The target is a Roadblock/LAMTOR2 domain-containing protein from an Acidobacteriota bacterium.

Target sequence: MSFRDVLEGIRERVEGTLAVSLLGLDGITVDSINPGRVPLDVMGAEFSGFLKSIRLSNTELNTGEVQQFSLVTERYIAFVSAVTTEYYVLLVTTSNGNYGRARFELARAKQVLRDELS

Starting binder sequence: SEVIVVEEEVEVPDDIDDIDWYELAEKLGLKPPFIVFDVRRDKDGILIVTVLASDGKIYIYRIR

Predicted structure:
């Protein structure tokens, strides 16, 4: 199963998907599907910084390792899910995005992507 | 850096996957944008929601 097949599966199963991308922690895209034409390069750079910042805050709070987080904006919800120490998935949905469906599909995709990246 | 614990008593779905984040945020007085990085129930059934708000502060909401 290719990276593209996994990303396409997420897009198909999560209603309202604007984009889904597999990125390195440096913010550089491995593969993406972007029918909503969101600025994935900019978002990738920003979310790499957020992930690092959250990991620092998480250490101070003793809440454990952060595996995923969500940015809720007035217009869309961005879901970030770590796959390995070096790669993560960014899923952007409309504000109608189903939180539970997105979380479920990202968790399922994580297993497959870990196997493909090893 | 600054961490603020907030006690709230508002209605939330039993299943955390059913939360409408815009409705919940309105009830909490939390305005987008914000980052959600932990959602769980503790042993007493209290919903714990940890967010980074636009003011740069971390809020831990304890919702009964």

All structures here, and all gains, losses and ties in binding, are computed rather than measured.

## Trial 1: F34V/V39I

In the binder's second strand, F34 packs against target V72 and pairs with its backbone, while V39 grazes target Y99. Does F34V/V39I reduce affinity relative to the parent, for now the starting design?

Result: Yes, predicted affinity drops sharply, and no reliable pose emerges. Valine may be too small to cover V72, though V39I could also contribute.

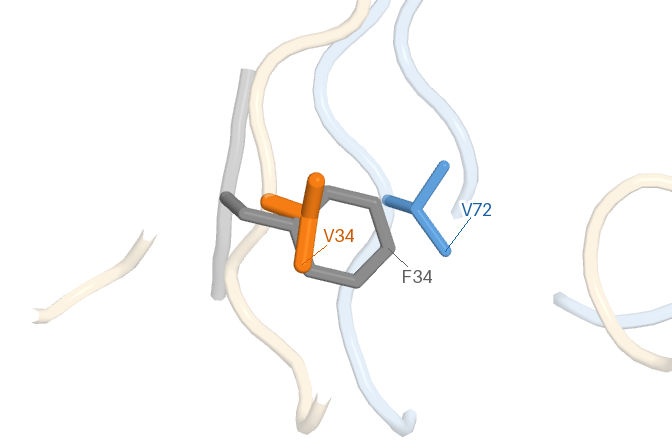
F34V beside target V72, with the old side chain gray, the new one orange and target residues blue. Throughout, dashed lines are the polar contacts of just the one model drawn; the description keeps to bonds found in a majority of the models.

## Trial 2: V36A/V39M

Binder V36 forms a backbone hydrogen bond with target S70, and V39 lies just within reach of target Y99. Does binding survive V36A/V39M intact?

Result: Yes, predicted binding is about the same, and the parent stays. A36 keeps the bond, which needs no particular side chain, and the longer M39 rests against Y99.

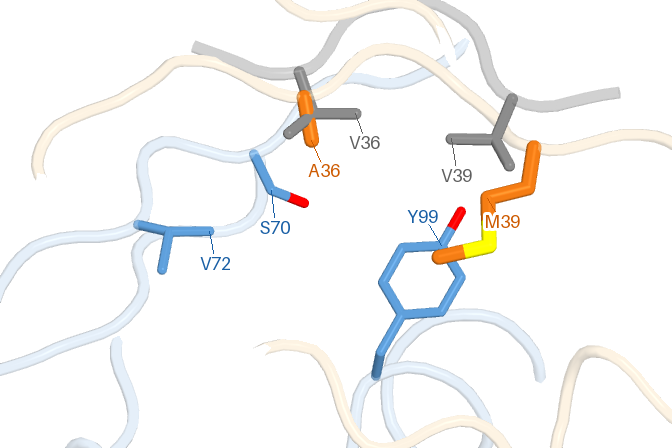
V36A/V39M with target S70, V72 and Y99.

## Trial 3: P33Q/F34Y

The binder's loop residue P33 contacts target T73, and F34 covers target V72. Can P33Q/F34Y out-bind the parent?

Result: No, it is predicted to fall short, and its placement is uncertain. Losing proline may loosen the loop, or the added hydroxyl may suit nonpolar V72 poorly.

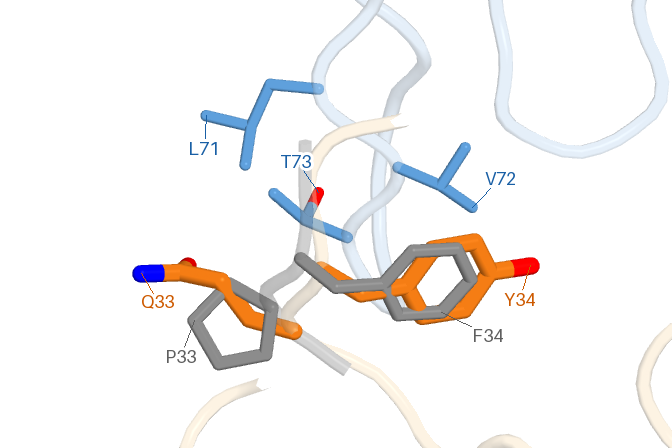
P33Q/F34Y with target L71, V72 and T73.

## Trial 4: P33L

Binder P33 sits against target T73, just before the second strand. Should we expect P33L to boost binding?

Result: No, expect a decline. L33 keeps T73 and also reaches target L71, so proline's value probably lies in restraining the backbone more than in the surface it covers.

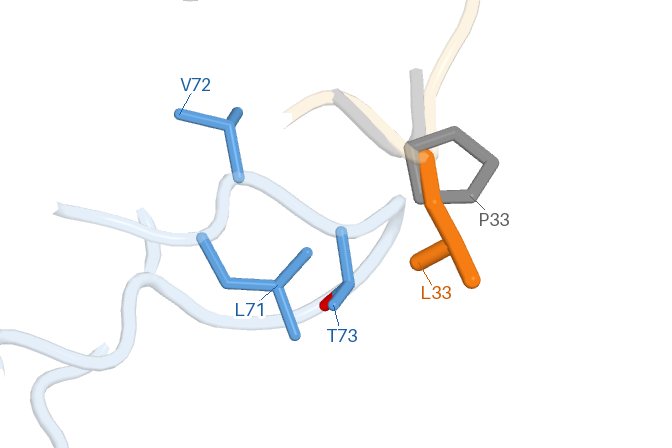
P33L with target L71, V72 and T73.

## Trial 5: P33Y/F37R

Binder P33 touches target T73, and F37, on the strand, meets I54 in a target helix. How would P33Y/F37R change engagement?

Result: It weakens predicted engagement, leaving no dependable pose. A charge beside hydrophobic I54 could be costly, as could the loss of proline.

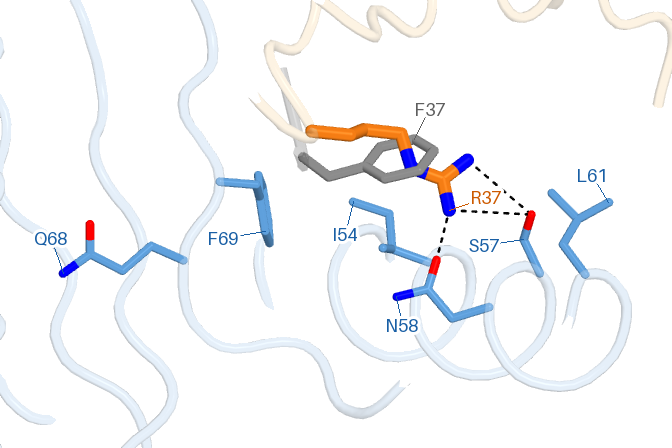
F37R with target I54, L61, F69 and nearby residues.

## Trial 6: P32A

Binder P32 lies against T73 and E74 in a target loop. Does P32A reduce affinity?

Result: Yes, predicted affinity decreases. A32 touches the same residues, but probably offers less surface and less rigidity.

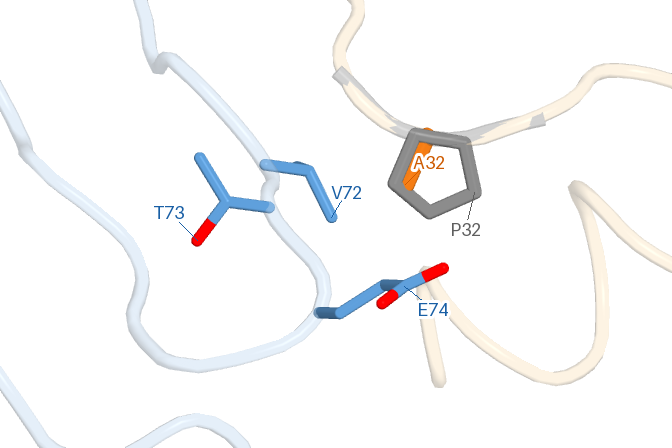
P32A with target V72, T73 and E74.

## Trial 7: P32N

Does binding survive P32N, which puts an amide where the binder's proline meets target T73 and E74?

Result: No, predicted binding weakens greatly, with no trustworthy pose. A short polar group may pay to shed water here without packing well in return.

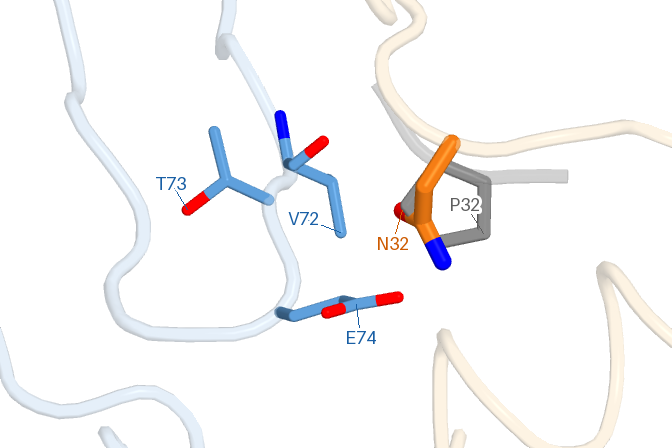
P32N with target V72, T73 and E74.

## Trial 8: Y22F/P33Y

Y22, in the binder's first helix, packs against target V72, I77 and S95 and hydrogen-bonds to the T73 backbone. Binder P33 also touches T73. Can Y22F/P33Y out-bind the parent?

Result: No, it falls short in the prediction. F22 contacts target T73 through I77 and S95 but lacks the hydrogen bond. Y33 adds target L71, while binder P32 loses T73 and E74. The missing hydroxyl and the altered loop are both plausible causes.

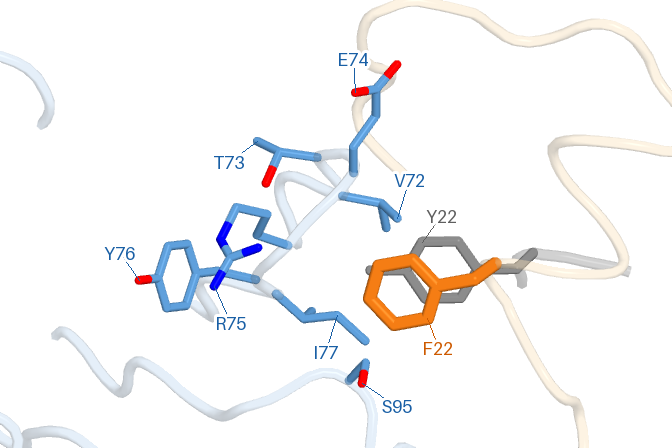
Y22F with target V72 through I77 and S95.

## Trial 9: P32N/V36Y

Binder P32 contacts target T73 and E74, and V36 pairs with the backbone of target S70. Should we expect P32N/V36Y to boost binding?

Result: No, expect a steep decline, with no credible pose. P32N does this alone, so little can be learned about Y36.

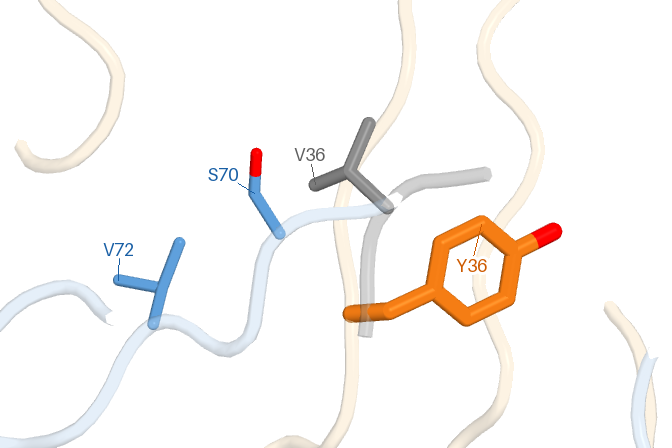
V36Y laid onto the parent's pose, with target S70 and V72.

## Trial 10: P32Y

How would P32Y change engagement, replacing the compact binder ring that touches target T73 and E74 with an aromatic one?

Result: It strengthens predicted engagement and becomes the parent. Y32 keeps those contacts and extends to target V72. Its broad face probably repays the loss of proline in a way alanine and asparagine cannot.

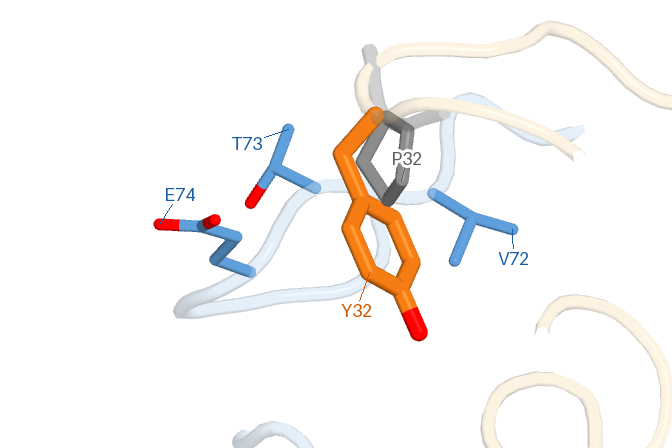
P32Y with target V72, T73 and E74.

## Trial 11: Y22F/I35K

Binder Y22 now hydrogen-bonds to the backbones of target T73 and Y76, and I35 nestles among target F50, F69 and L71. Does Y22F/I35K reduce affinity?

Result: Yes, predicted affinity falls heavily, and the pose is unresolved. Placing lysine in a hydrophobic patch is a likely penalty, perhaps compounded by removing the hydroxyl.

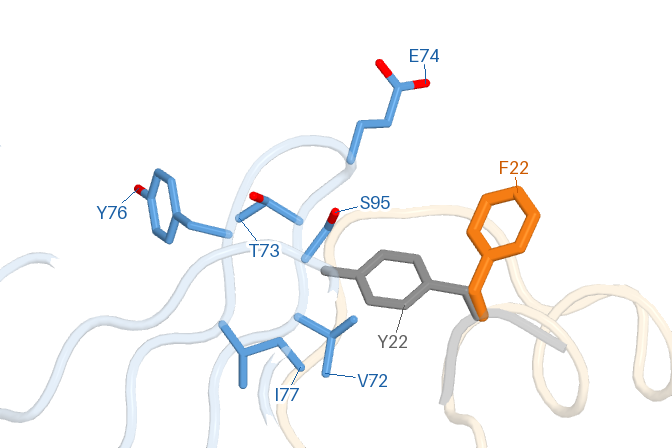
Y22F laid onto the parent's pose, with target residues including T73, Y76 and I77.

## Trial 12: D17T/I35T

The binder's loop residue D17 touches target G100 and forms a salt bridge with R103. Binder I35 contacts target F50, F69 and L71. Does binding survive D17T/I35T intact?

Result: No, it is predicted to weaken. T17 keeps G100 and gains a backbone hydrogen bond with target N98, but the salt bridge goes. T35 loses L71, and binder W21 loses target V72. The smaller, more polar T35 may fill its patch poorly, though it is not tested alone.

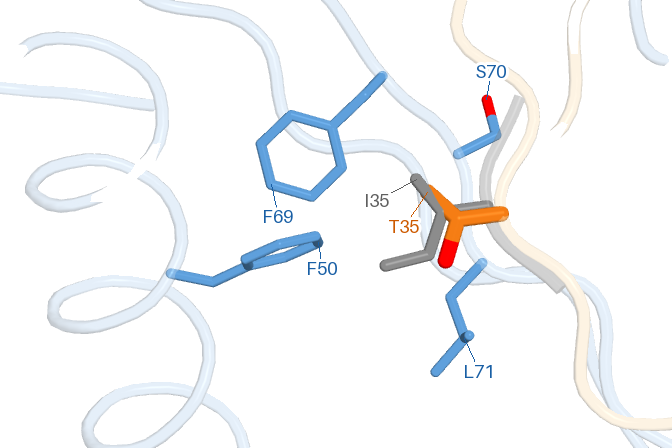
I35T with target F50, F69, S70 and L71.

## Trial 13: V36H/F37L

Binder V36 pairs with target S70, and F37 now contacts target F50, I54 and F69. Can V36H/F37L out-bind the parent?

Result: No, the prediction puts it behind. H36 keeps the pairing and adds packing and a hydrogen bond with target Y99, but L37 retains only I54. Binder W21 and L52 lose target V72 and F50, respectively. The new bond may not offset this thinner packing.

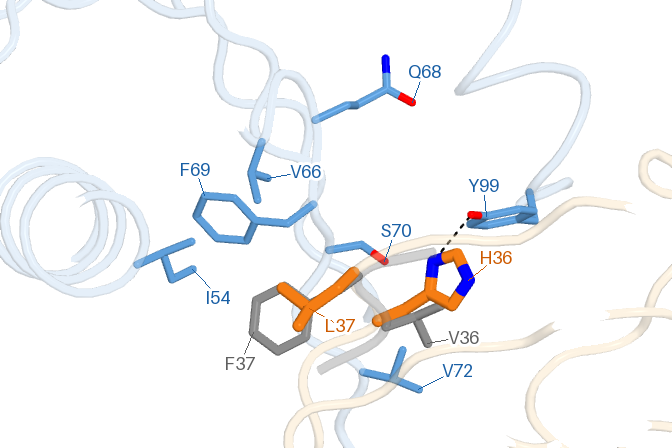
V36H/F37L with target I54, F69, S70, Y99 and nearby residues.

## Trial 14: D17N/F37L

Binder D17 touches target G100 and pairs its charge with R103, while F37 meets target F50, I54 and F69. Should we expect D17N/F37L to boost binding?

Result: Yes, a boost is predicted, and both substitutions pass into the new parent. N17 hydrogen-bonds to R103, stays against G100 and bonds with its backbone. L37 shifts to target L61. The salt bridge therefore seems dispensable, but neither substitution can take sole credit.

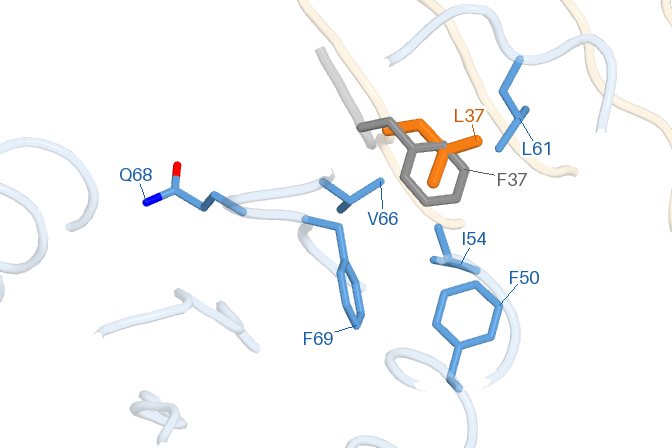
F37L with target F50, I54, L61, F69 and nearby residues.

## Trial 15: I19S/L37M

The binder's loop residue I19 brushes target Y99, and L37 contacts target L61. How would I19S/L37M change engagement?

Result: It greatly weakens predicted engagement. S19 makes no lasting contact, and M37 keeps L61. Binder Y22 gains target T73, while W21 loses target V72. These small shifts hardly explain the drop; I19 may help support the binder's own fold.

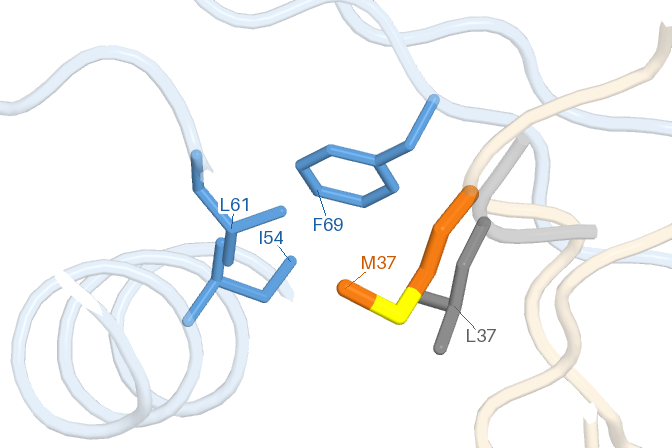
L37M with target I54, L61 and F69.

## Trial 16: W21P/V36I

W21, in the binder's first helix, packs against target V72 and Y99, and V36 bonds to the backbone of target S70. Does W21P/V36I reduce affinity?

Result: No, predicted affinity increases, making this the parent. P21 keeps both contacts, and I36 keeps its bond while reaching V72 and Y99. Binder L37 trades target L61 for I54, and N17 releases target G100. Isoleucine may fill space that tryptophan vacates, so the substitutions could work together.

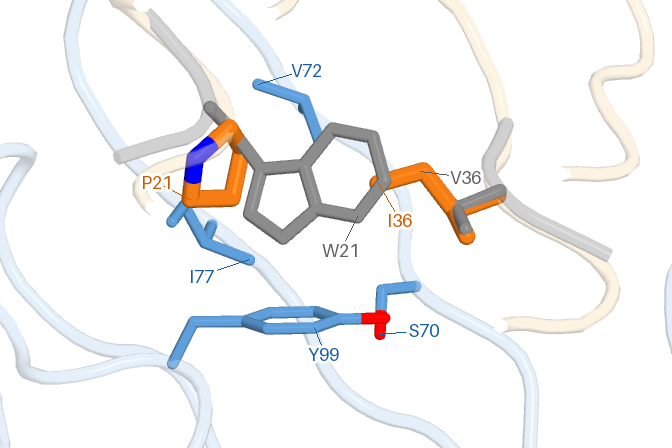
W21P/V36I with target S70, V72, I77 and Y99.

## Trial 17: E23D

E23, in the same binder helix, has no persistent target contact. Does binding survive E23D intact?

Result: No, predicted binding weakens sharply. D23 also stays clear of the target. Binder N17 regains its backbone bond with target G100, and Y22 loses target E74. The contacts leave so large a loss unexplained, though aspartate's lower helix propensity could unsettle Y22.

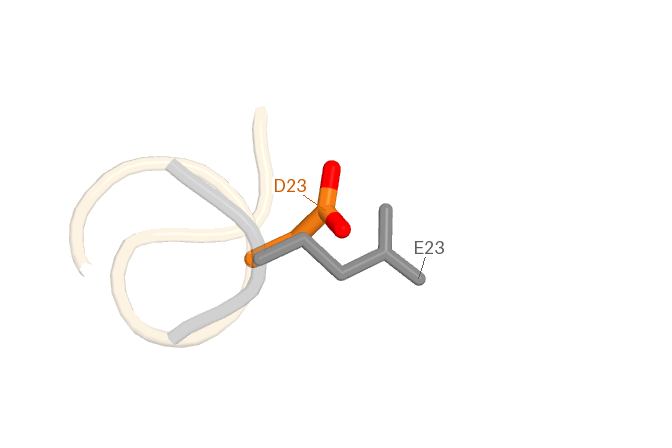
E23D, with no target residue close enough to draw.

## Trial 18: Y32F/F34Y

Binder Y32 covers target V72, T73 and E74, and F34 packs and pairs with V72. Can Y32F/F34Y out-bind the parent?

Result: No, it is predicted to fall far short. Both rings keep their contacts, and only binder V39's contact with target Y99 disappears. That reveals little, although hydroxyl placement may matter at either position.

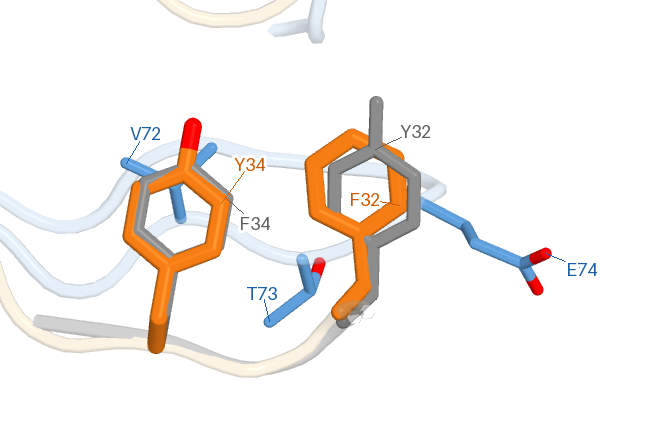
Y32F/F34Y with target V72, T73 and E74.

## Trial 19: F34L/L37N

Binder F34 lies against target V72, and L37 against target I54. Should we expect F34L/L37N to boost binding?

Result: No, expect a large decline. L34 keeps the backbone bond but stops packing on V72, and N37 only skims target Q68 and F69. Binder Y22 loses target E74, and I35 loses target L71. Reduced hydrophobic contact along the strand is the likely cause.

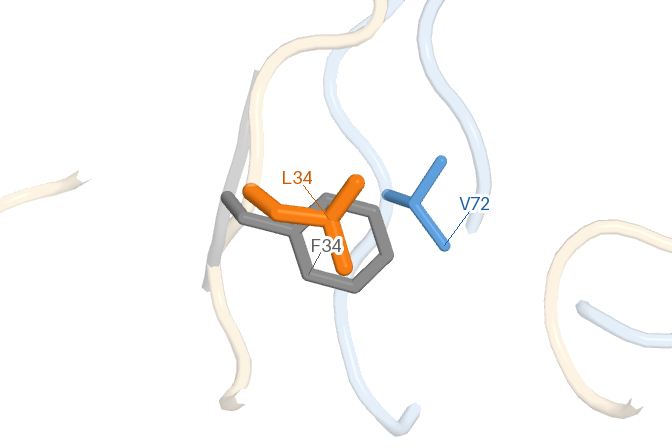
F34L with target V72.

## What the target wants

The best design is that of trial 16, carrying D17N/W21P/P32Y/V36I/F37L. It is predicted to bind far better than the starting design, with a confidently modelled interface.

Final binder sequence: SEVIVVEEEVEVPDDINDIDPYELAEKLGLKYPFIILDVRRDKDGILIVTVLASDGKIYIYRIR

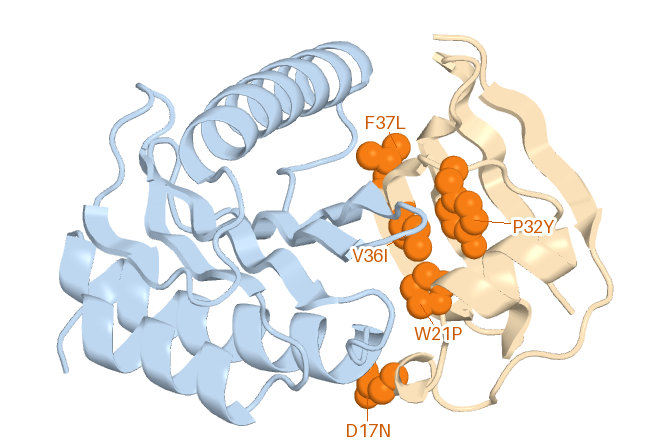
The final complex, with the target pale blue, the binder pale orange and side chains that differ from the start as orange spheres.

The predictions favor a binder strand that pairs with the target backbone, F34 with V72 and I36 with S70, and carries hydrophobic side chains. Binder I35 meets target F69 and L71, L37 meets target I54, and I36 joins P21 against target V72 and Y99, with V39 also on Y99. Every variant replacing F34 fares worse, though each includes a second substitution.

Around the target's T73 loop, the predictions favor tyrosines at binder positions 22 and 32, the first for packing and hydrogen bonds to the target backbone, the second for broad coverage. They also favor keeping P33, E23 and possibly I19, perhaps to hold the binder's shape. A negative charge at binder position 17 appears unnecessary.

They disfavor alanine or asparagine at binder position 32 and, on the evidence of paired substitutions, polar or charged side chains at 35 and 37.